# Mutating a minibinder against a SleB domain protein

The target was a cell wall hydrolase SleB domain-containing protein from Phyllobacteriaceae.

Target sequence: MLRKLVRPASGPSRSPFRVALALPFLVLSVQMGQAKTTTIPDEEKKCLATAIYFEARGEPKSGQAAVAQVILNRVEAQAYPDTICEVVYQNREKRNACQFSFACDGKPDVPRDTRAWTRAKEVGSNVLDGRDLIAGIKSATHYHADYVSPYWAPKMRRLSKVGRHIFYQA

Starting binder sequence: QTLEEQIVELLIRLARTPPDSPEYDRVARRFIKRLIRLRMRSPDPEAARELAARFTAVYRFLEARRREALERAR

Co-folded model of the target and the binder:
């Protein structure tokens, strides 16, 4: 009884830029084409790992996680840039004003210690997934090494010491 | 409006924003911020990771499309 079906449209379009972007269709297409996916842009993961490596590679994993948490707490805060890369490289265009000294020290940001680099990537990935978080620093946006006395530290709420770093709420 | 709905709206907005517009980067930064929040603050971390992977895949597609469009405009 149903002997005539509507003919399928012939000729696939090879112009993906003119395809109407329907989010459900696009999500399904990309999901099917990928065997393995990332959960944030790779450059963001790299910026986080770079900060962990240069700021805390000599620290225990808990100290590395705490530095990562400060960066992510800054991303969430209104007073800071919206992305990890922007937070990590904040104020690099102003001489000696970088938030992280490695970003402005005039030296290449090349992680030469392969084991420390691998650990920095692992720690960063775990913290991004909400794993291995340090509970006592949920609100931390500042820290300093325990051998430094920054002018701002007395004006902020001390939270906890993790490794050689002391963490503060602004 | 839920965080997931906000992210979907940002992706739709990004898809509709001209590749050479200053607005593109503003929308993209807002998307990245919301995506990070989704991963860190979800009560269901496994569901959040799967959803974040889907959103990231859409974003990577839009970024590839943007790059091609900017190359042609040179």
């Amino acid at each position: 009884m149903l002997r005539k079906l509507v003919r399928p449209a012939s000729g696939p379009s090879r112009s993906p830029f003119r395809v109407a972007l329907a989010l459900p269709f696009l999500v399904l297409s990309v999901q099917m084409g990928q065997a393995k996916t990332t959960t944030i842009p790779d450059e963001e993961k790299k910026c986080l790992a770079t900060a962990i490596y240069f700021e805390a590679r000599g620290e225990p994993k808990s100290g590395q996680a705490a530095v990562a948490q400060v960066i992510l707490n800054r991303v969430e805060a209104q007073a800071y840039p919206d992305t990890i890369c922007e937070v990590v490289y904040q104020n690099r265009e102003k001489r000696n004003a970088c938030q992280f000294s490695f970003a402005c020290d005039g030296k290449p940001d090349v992680p030469r210690d392969t084991r420390a680099w691998t650990r920095a990537k692992e720690v960063g990935s775990n913290v991004l997934d909400g794993r291995d978080l340090i509970a006592g620093i949920k609100s931390a946006t500042h820290y300093h090494a325990d051998y430094v006395s920054p002018y701002w530290a007395p004006k902020m709420r001390r939270l906890s010491k993790v490794g050689r770093h002391i963490f503060y709420q602004a | 409006q839920t965080l997931e709905e906000q992210i979907v709206e940002l992706l739709i907005r990004l898809a509709r924003t001209p590749p050479d517009s200053p607005e593109y980067d503003r929308v993209a930064r807002r998307f990245i911020k919301r995506l990070i929040r989704l991963r860190m603050r979800s009560p269901d971390p496994e569901a959040a990771r799967e959803l974040a992977a889907r959103f990231t895949a859409v974003y990577r597609f839009l970024e590839a499309r943007r790059r091609e469009a900017l190359e042609r405009a040179r």

All structures and binding effects described here were computed, not measured.

## Mutant 1: I36V

The starting binder served as the first template, the best design so far. I36V shortened its Ile36, on helix 2, which rested against target Ile84. According to the prediction, the mutant bound better, and it became the template.

Val36 touched target Leu72 and Val75 as well as Ile84, and binder Lys33 and Arg39 gained hydrogen bonds to the target backbone. The smaller side chain may have let this helix settle more snugly against the hydrophobic patch.

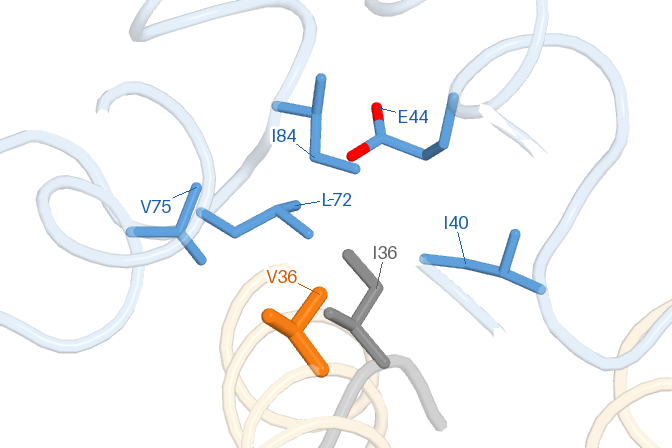
I36V near target Leu72, Val75 and Ile84, with the old side chain gray, the new one orange and target residues blue. Only one of the repeated predictions is pictured each time, with dashes for its possible hydrogen bonds; a bond that most other predictions lack is treated as absent in the text.

## Mutant 2: M40R

M40R put a positive charge on helix 2 in place of Met40, which touched target Leu72. With this mutation, the modelled complex seemed more loosely bound, and the template stayed unchanged.

Arg40 hydrogen-bonded to target Asn73 and the Leu72 backbone and formed a salt bridge with target Glu76. Binder Arg37 also paired with Glu76, while Val36 lost target Ile84. Crowding neighboring arginines around one carboxylate may have cost more than the new bonds returned.

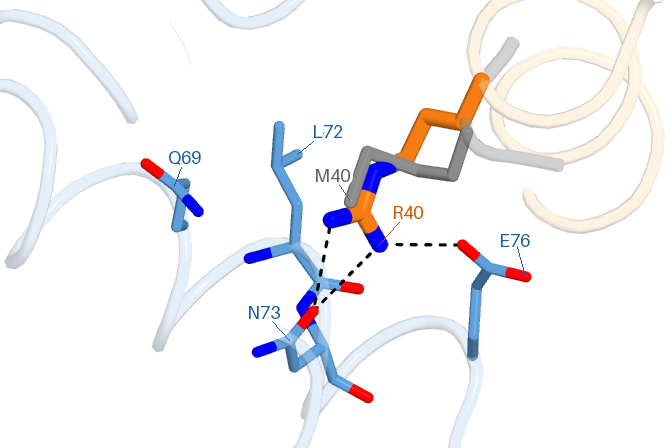
M40R beside target Gln69, Leu72, Asn73 and Glu76.

## Mutant 3: A53N

A53N enlarged Ala53 on helix 3, which grazed the target loop from Thr37 to Thr39. Following this mutation, the complex was predicted to be far less stable, so alanine was retained.

The mutant could not be placed reliably on the target. Possibly the loop lay too close to leave room for an amide side chain.

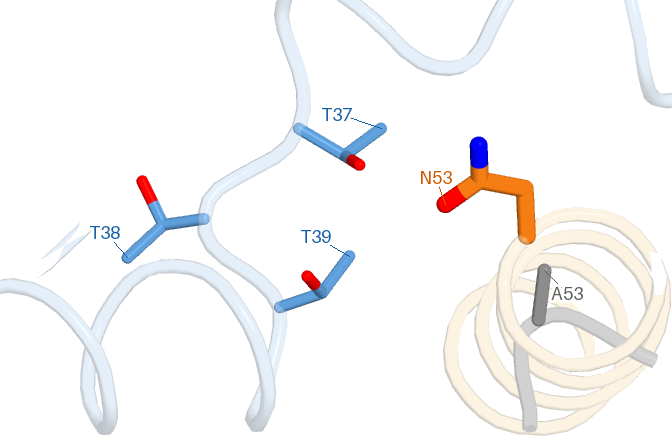
A53N beside target Thr37, Thr38 and Thr39.

## Mutant 4: R37L

R37L removed the charge of Arg37 on helix 2, which lay against target Glu76 without a salt bridge in the template. Here the mutation raised predicted binding, and it was carried forward.

Leu37 still contacted Glu76, the binder shifted, and its Lys33 lost a hydrogen bond to the backbone of target Ala77. The contacts did not explain the gain, though leucine may have offered similar packing with less flexibility to lose.

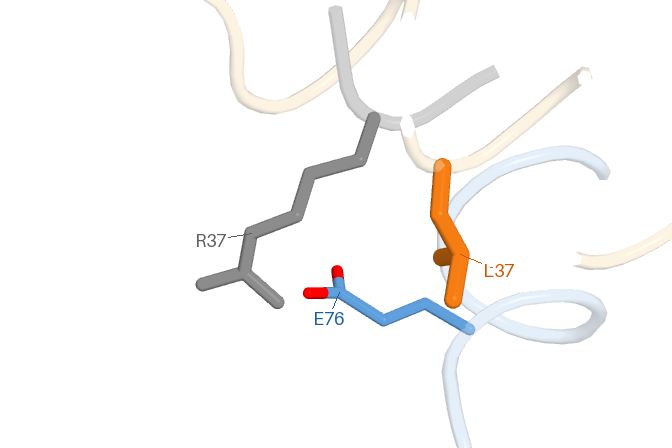
R37L next to target Glu76.

## Mutant 5: M40R

M40R was next made in the Leu37 template, where Met40 touched target Leu72 and Glu76. The mutant's affinity was estimated to be close to that of the template, which was kept.

In a shifted pose, Arg40 touched target Leu72, hydrogen-bonded to Asn73 and paired with Glu76. The earlier penalty had disappeared, consistent with binder Arg37 having competed for the same glutamate. The effect of a mutation thus depended on its neighbors.

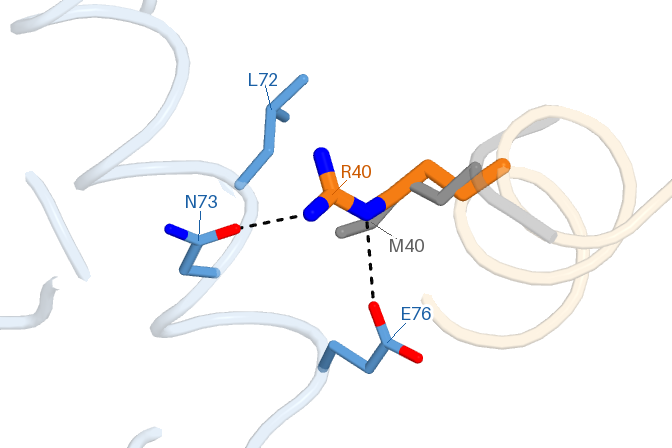
M40R among target Leu72, Asn73 and Glu76.

## Mutant 6: S42G

S42G removed the side chain of Ser42, a binder loop residue with no lasting target contact. With S42G, computed binding weakened, and serine stayed.

Gly42 made no lasting contact either, although the binder moved. Glycine's backbone freedom may have loosened the link between helices 2 and 3.

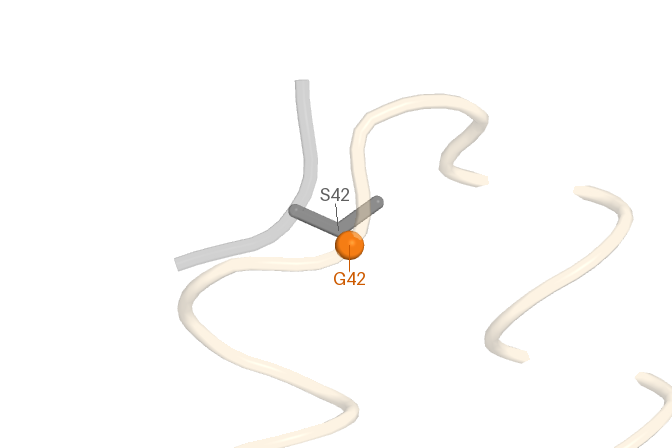
S42G, with no target residue near enough to be shown.

## Mutant 7: K33F, L37Y and A52S

On helix 2, Lys33 formed a salt bridge with target Asp82 and a hydrogen bond to the Val75 backbone, while Leu37 touched target Glu76. Ala52 on helix 3 met target Thr39. According to the prediction, the mutant combining K33F, L37Y and A52S bound worse than the template, and it was dropped.

The binder sat differently. Phe33 lay against target Val75, Thr83 and Ile84, Tyr37 hydrogen-bonded to the target backbone at Leu72 and Glu76, and Ser52 had no persistent partner. Losing lysine's polar bonds was a plausible cause, but no mutation was tested alone.

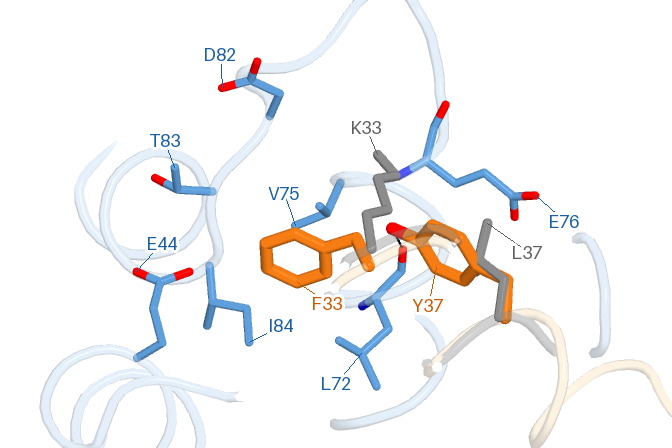
K33F and L37Y near target Val75, Glu76 and Asp82, with the old binder overlaid on the new pose.

## Mutant 8: L35M

L35M replaced the branched Leu35 on helix 2, which packed against target Ile40. With L35M, the modelled complex seemed far more loosely bound, so leucine remained.

The pose shifted, and Met35 lost Ile40, only brushing target Thr39. Since both side chains are hydrophobic, leucine's shape probably mattered.

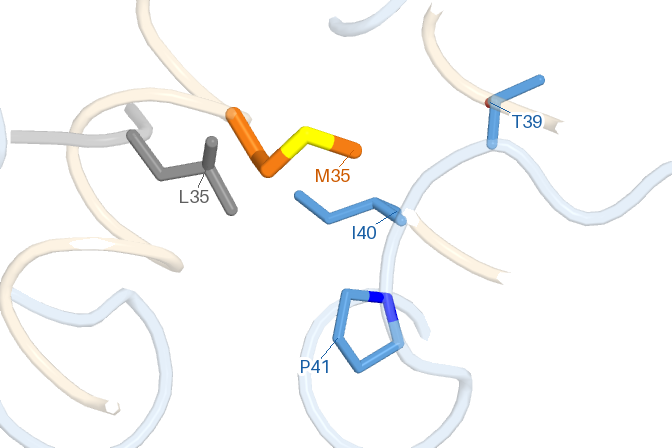
L35M beside target Thr39, Ile40 and Pro41.

## Mutant 9: R39L, M40R and T56N

On helix 2, Arg39 hydrogen-bonded to target Thr39 and the Leu128 backbone and paired with Asp129, while Met40 touched target Leu72 and Glu76. On helix 3, Thr56 lay along target Thr38 to Pro41, bonding to the Thr39 backbone. Following R39L, M40R and T56N, the complex was predicted to be more stable, and this mutant became the template.

Leu39 kept only the packing against target Thr39, and Arg40 again engaged target Leu72, Asn73 and Glu76. Asn56 hydrogen-bonded to target Thr38 and to the backbone of Thr38 and Ile40, while binder Arg49 gained a bond to the backbone of target Asp129. An amide both donates and accepts hydrogen bonds, which may have suited the exposed loop, though the gain could not be assigned to one mutation.

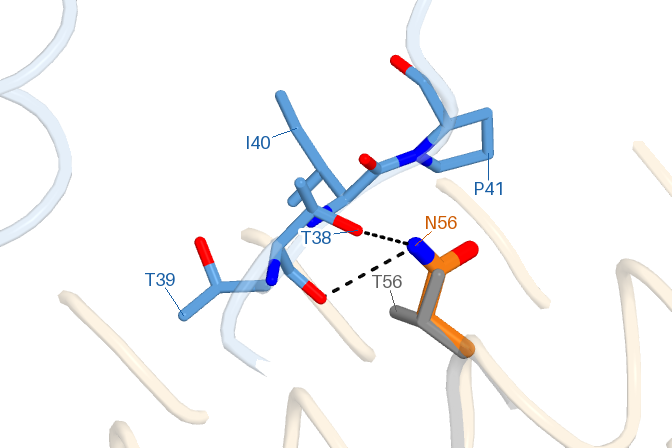
T56N along target Thr38, Thr39, Ile40 and Pro41.

## Mutant 10: K33L, R49N and A53D

Lys33 on helix 2 held target Asp82 and Val75. On helix 3, Arg49 contacted target Thr39 and Asp129 near the like-charged Arg131, and Ala53 skimmed the target's threonine loop. Here K33L, R49N and A53D sharply lowered predicted binding and were discarded.

No dependable pose emerged. Lost polar bonds could have been responsible, as could a larger residue at position 53, echoing A53N.

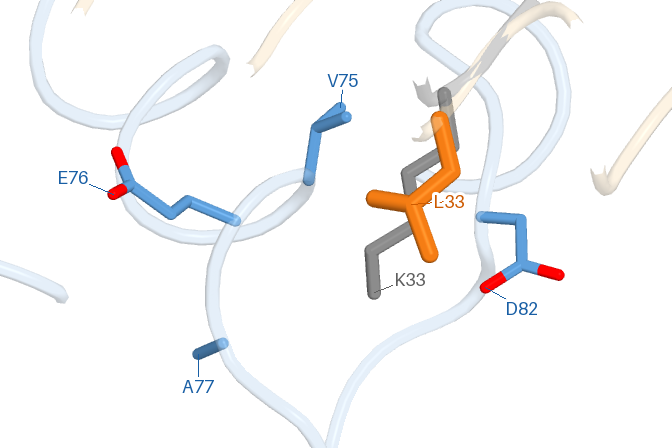
K33L near target Val75, Glu76 and Asp82, with the mutant overlaid on the template's pose.

## Mutant 11: N56L

N56L exchanged Asn56 on helix 3, hydrogen-bonded to target Thr38 and Ile40, for a nonpolar residue of similar size. The mutant's affinity was estimated to be far lower than the template's, so asparagine was kept.

Leu56 still lay along target Thr38 to Pro41 but made no hydrogen bonds, and binder Tyr59 lost target Pro41. This suggested that the loop needed a polar partner as well as packing.

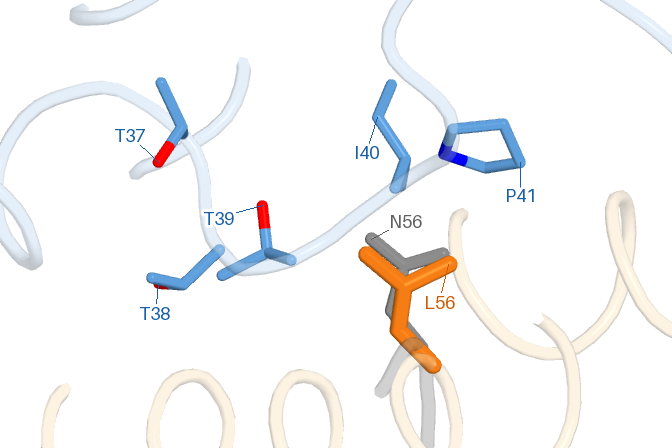
N56L against the target loop from Thr37 to Pro41.

## Mutant 12: V36T, R49K and A52D

Val36 on helix 2 touched target Val75. On helix 3, Arg49 contacted target Thr39 and Asp129, and Ala52 also met Thr39. With V36T, R49K and A52D, computed binding weakened greatly, and the template stood.

The binder's placement was too uncertain to assign contacts. A hydroxyl in the hydrophobic patch or a carboxylate pressed against the loop could each have been costly, because burying polar groups strips them of water.

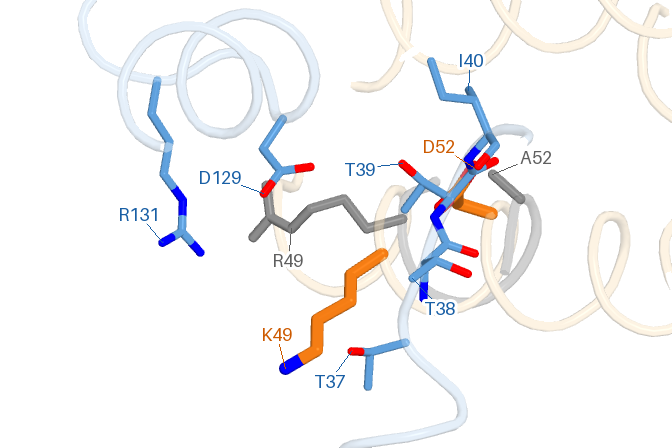
R49K and A52D near target Thr39, Asp129 and Arg131, with the mutant overlaid on the template's pose.

## Mutant 13: L37I

L37I moved the branch point of Leu37 on helix 2, which rested on target Glu76. According to the prediction, the mutant bound about as well as the template, and it was not adopted.

Ile37 kept that contact, and binder Arg40 added packing against Glu76. Either aliphatic shape apparently served.

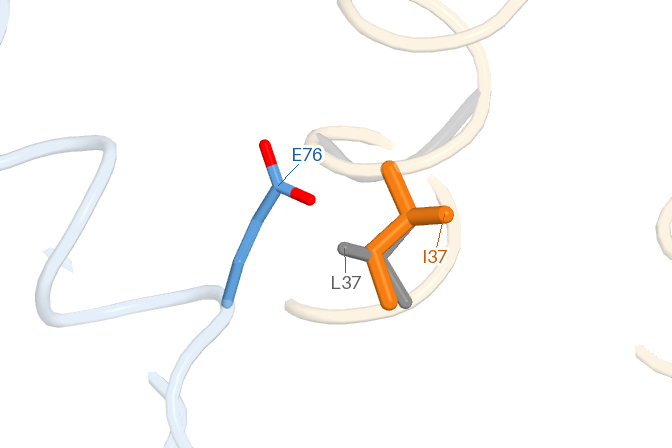
L37I beside target Glu76, with the old binder overlaid on the new pose.

## Mutant 14: A28F, R30K and V36I

On helix 2, Ala28 had no consistent target contact, Arg30 just reached target Asp82, and Val36 touched target Val75. With A28F, R30K and V36I, the modelled complex seemed about as tightly bound, leaving the template in place.

Phe28 and Lys30 held no steady contacts, while Ile36 touched target Val75 and Ile84. Valine's earlier advantage may have depended on its surroundings, or been masked here by the accompanying mutations.

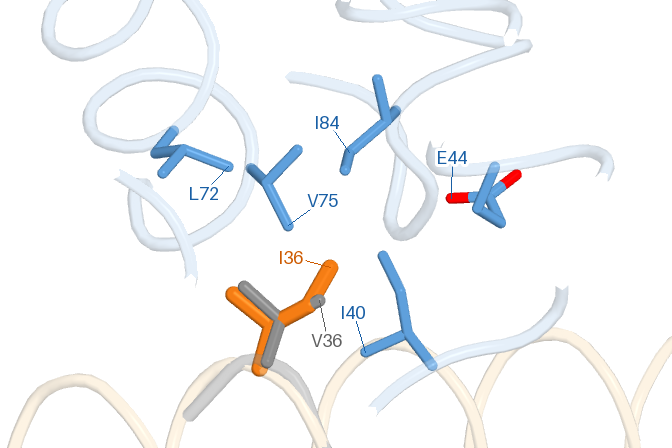
V36I near target Leu72, Val75 and Ile84, with the old binder overlaid on the new pose.

## Mutant 15: R30K

R30K alone altered Arg30 on helix 2, in glancing contact with target Asp82. Following this mutation, the complex was predicted to be about equally stable, and arginine stayed.

Lys30 kept the charge and the marginal contact, which probably explained the lack of effect.

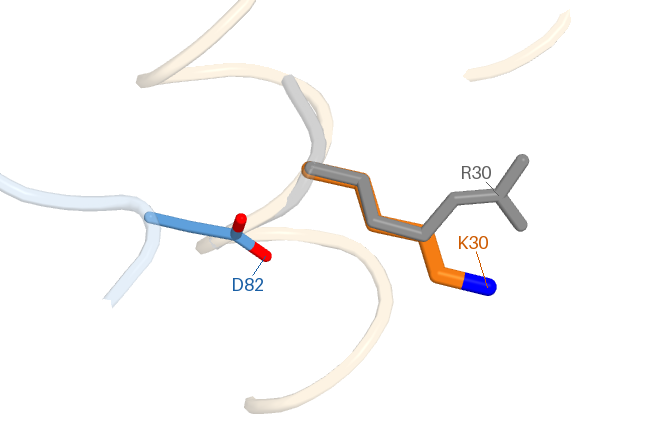
R30K near target Asp82.

## Mutant 16: R29K, L37D and P45L

On helix 2, Arg29 touched target Thr83 and formed a salt bridge with Glu86, while Leu37 met target Glu76. Pro45 on helix 3 grazed target Asp129. Here R29K, L37D and P45L greatly lowered expected binding and were not kept.

No trustworthy pose was obtained. Repulsion between Asp37 and target Glu76 was a reasonable suspect, although the mutations were not separated.

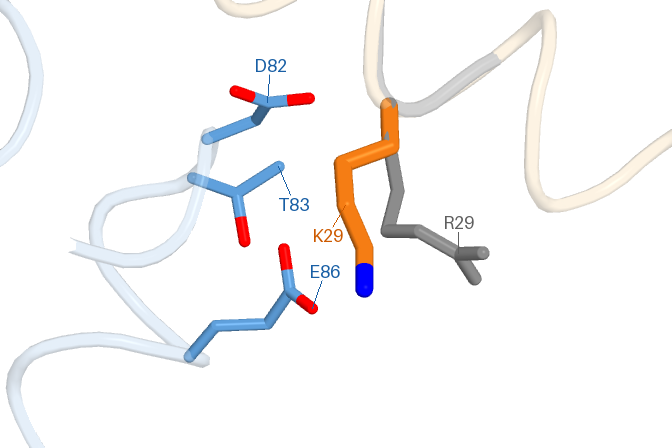
R29K near target Asp82, Thr83 and Glu86, with the mutant overlaid on the template's pose.

## The final design: I36V, R37L, R39L, M40R and T56N

Mutant 9 was the best design overall. It had a confidently modelled interface and was predicted to bind far better than the starting binder.

Final sequence: QTLEEQIVELLIRLARTPPDSPEYDRVARRFIKRLVLLLRRSPDPEAARELAARFNAVYRFLEARRREALERAR

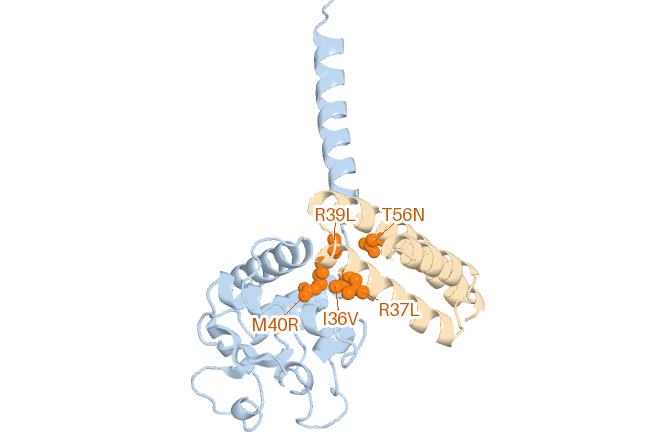
The final complex, with the target pale blue, the binder pale orange and side chains that differ from the start as orange spheres.

On binder helix 2, the predictions favored branched hydrophobic residues: Leu35 against target Ile40, Val36 against target Val75, and leucine or isoleucine at position 37. Around them, the best design placed positive charges opposite the target's acids, pairing Arg29 with Glu86, Lys33 with Asp82, and Arg40 and Arg41 with Glu76. On helix 3, the predictions favored a hydrogen-bonding Asn56 along the target's Thr38 to Pro41 loop, with small alanines retained at 52 and 53 and Arg49 reaching target Asp129.

They disfavored methionine at binder position 35, glycine at 42, asparagine at 53, leucine at 56, and arginines at both 37 and 40. Less certainly, since the evidence came from combined mutations, they argued against replacing Lys33 with a hydrophobic residue or placing aspartate at 37, 52 or 53.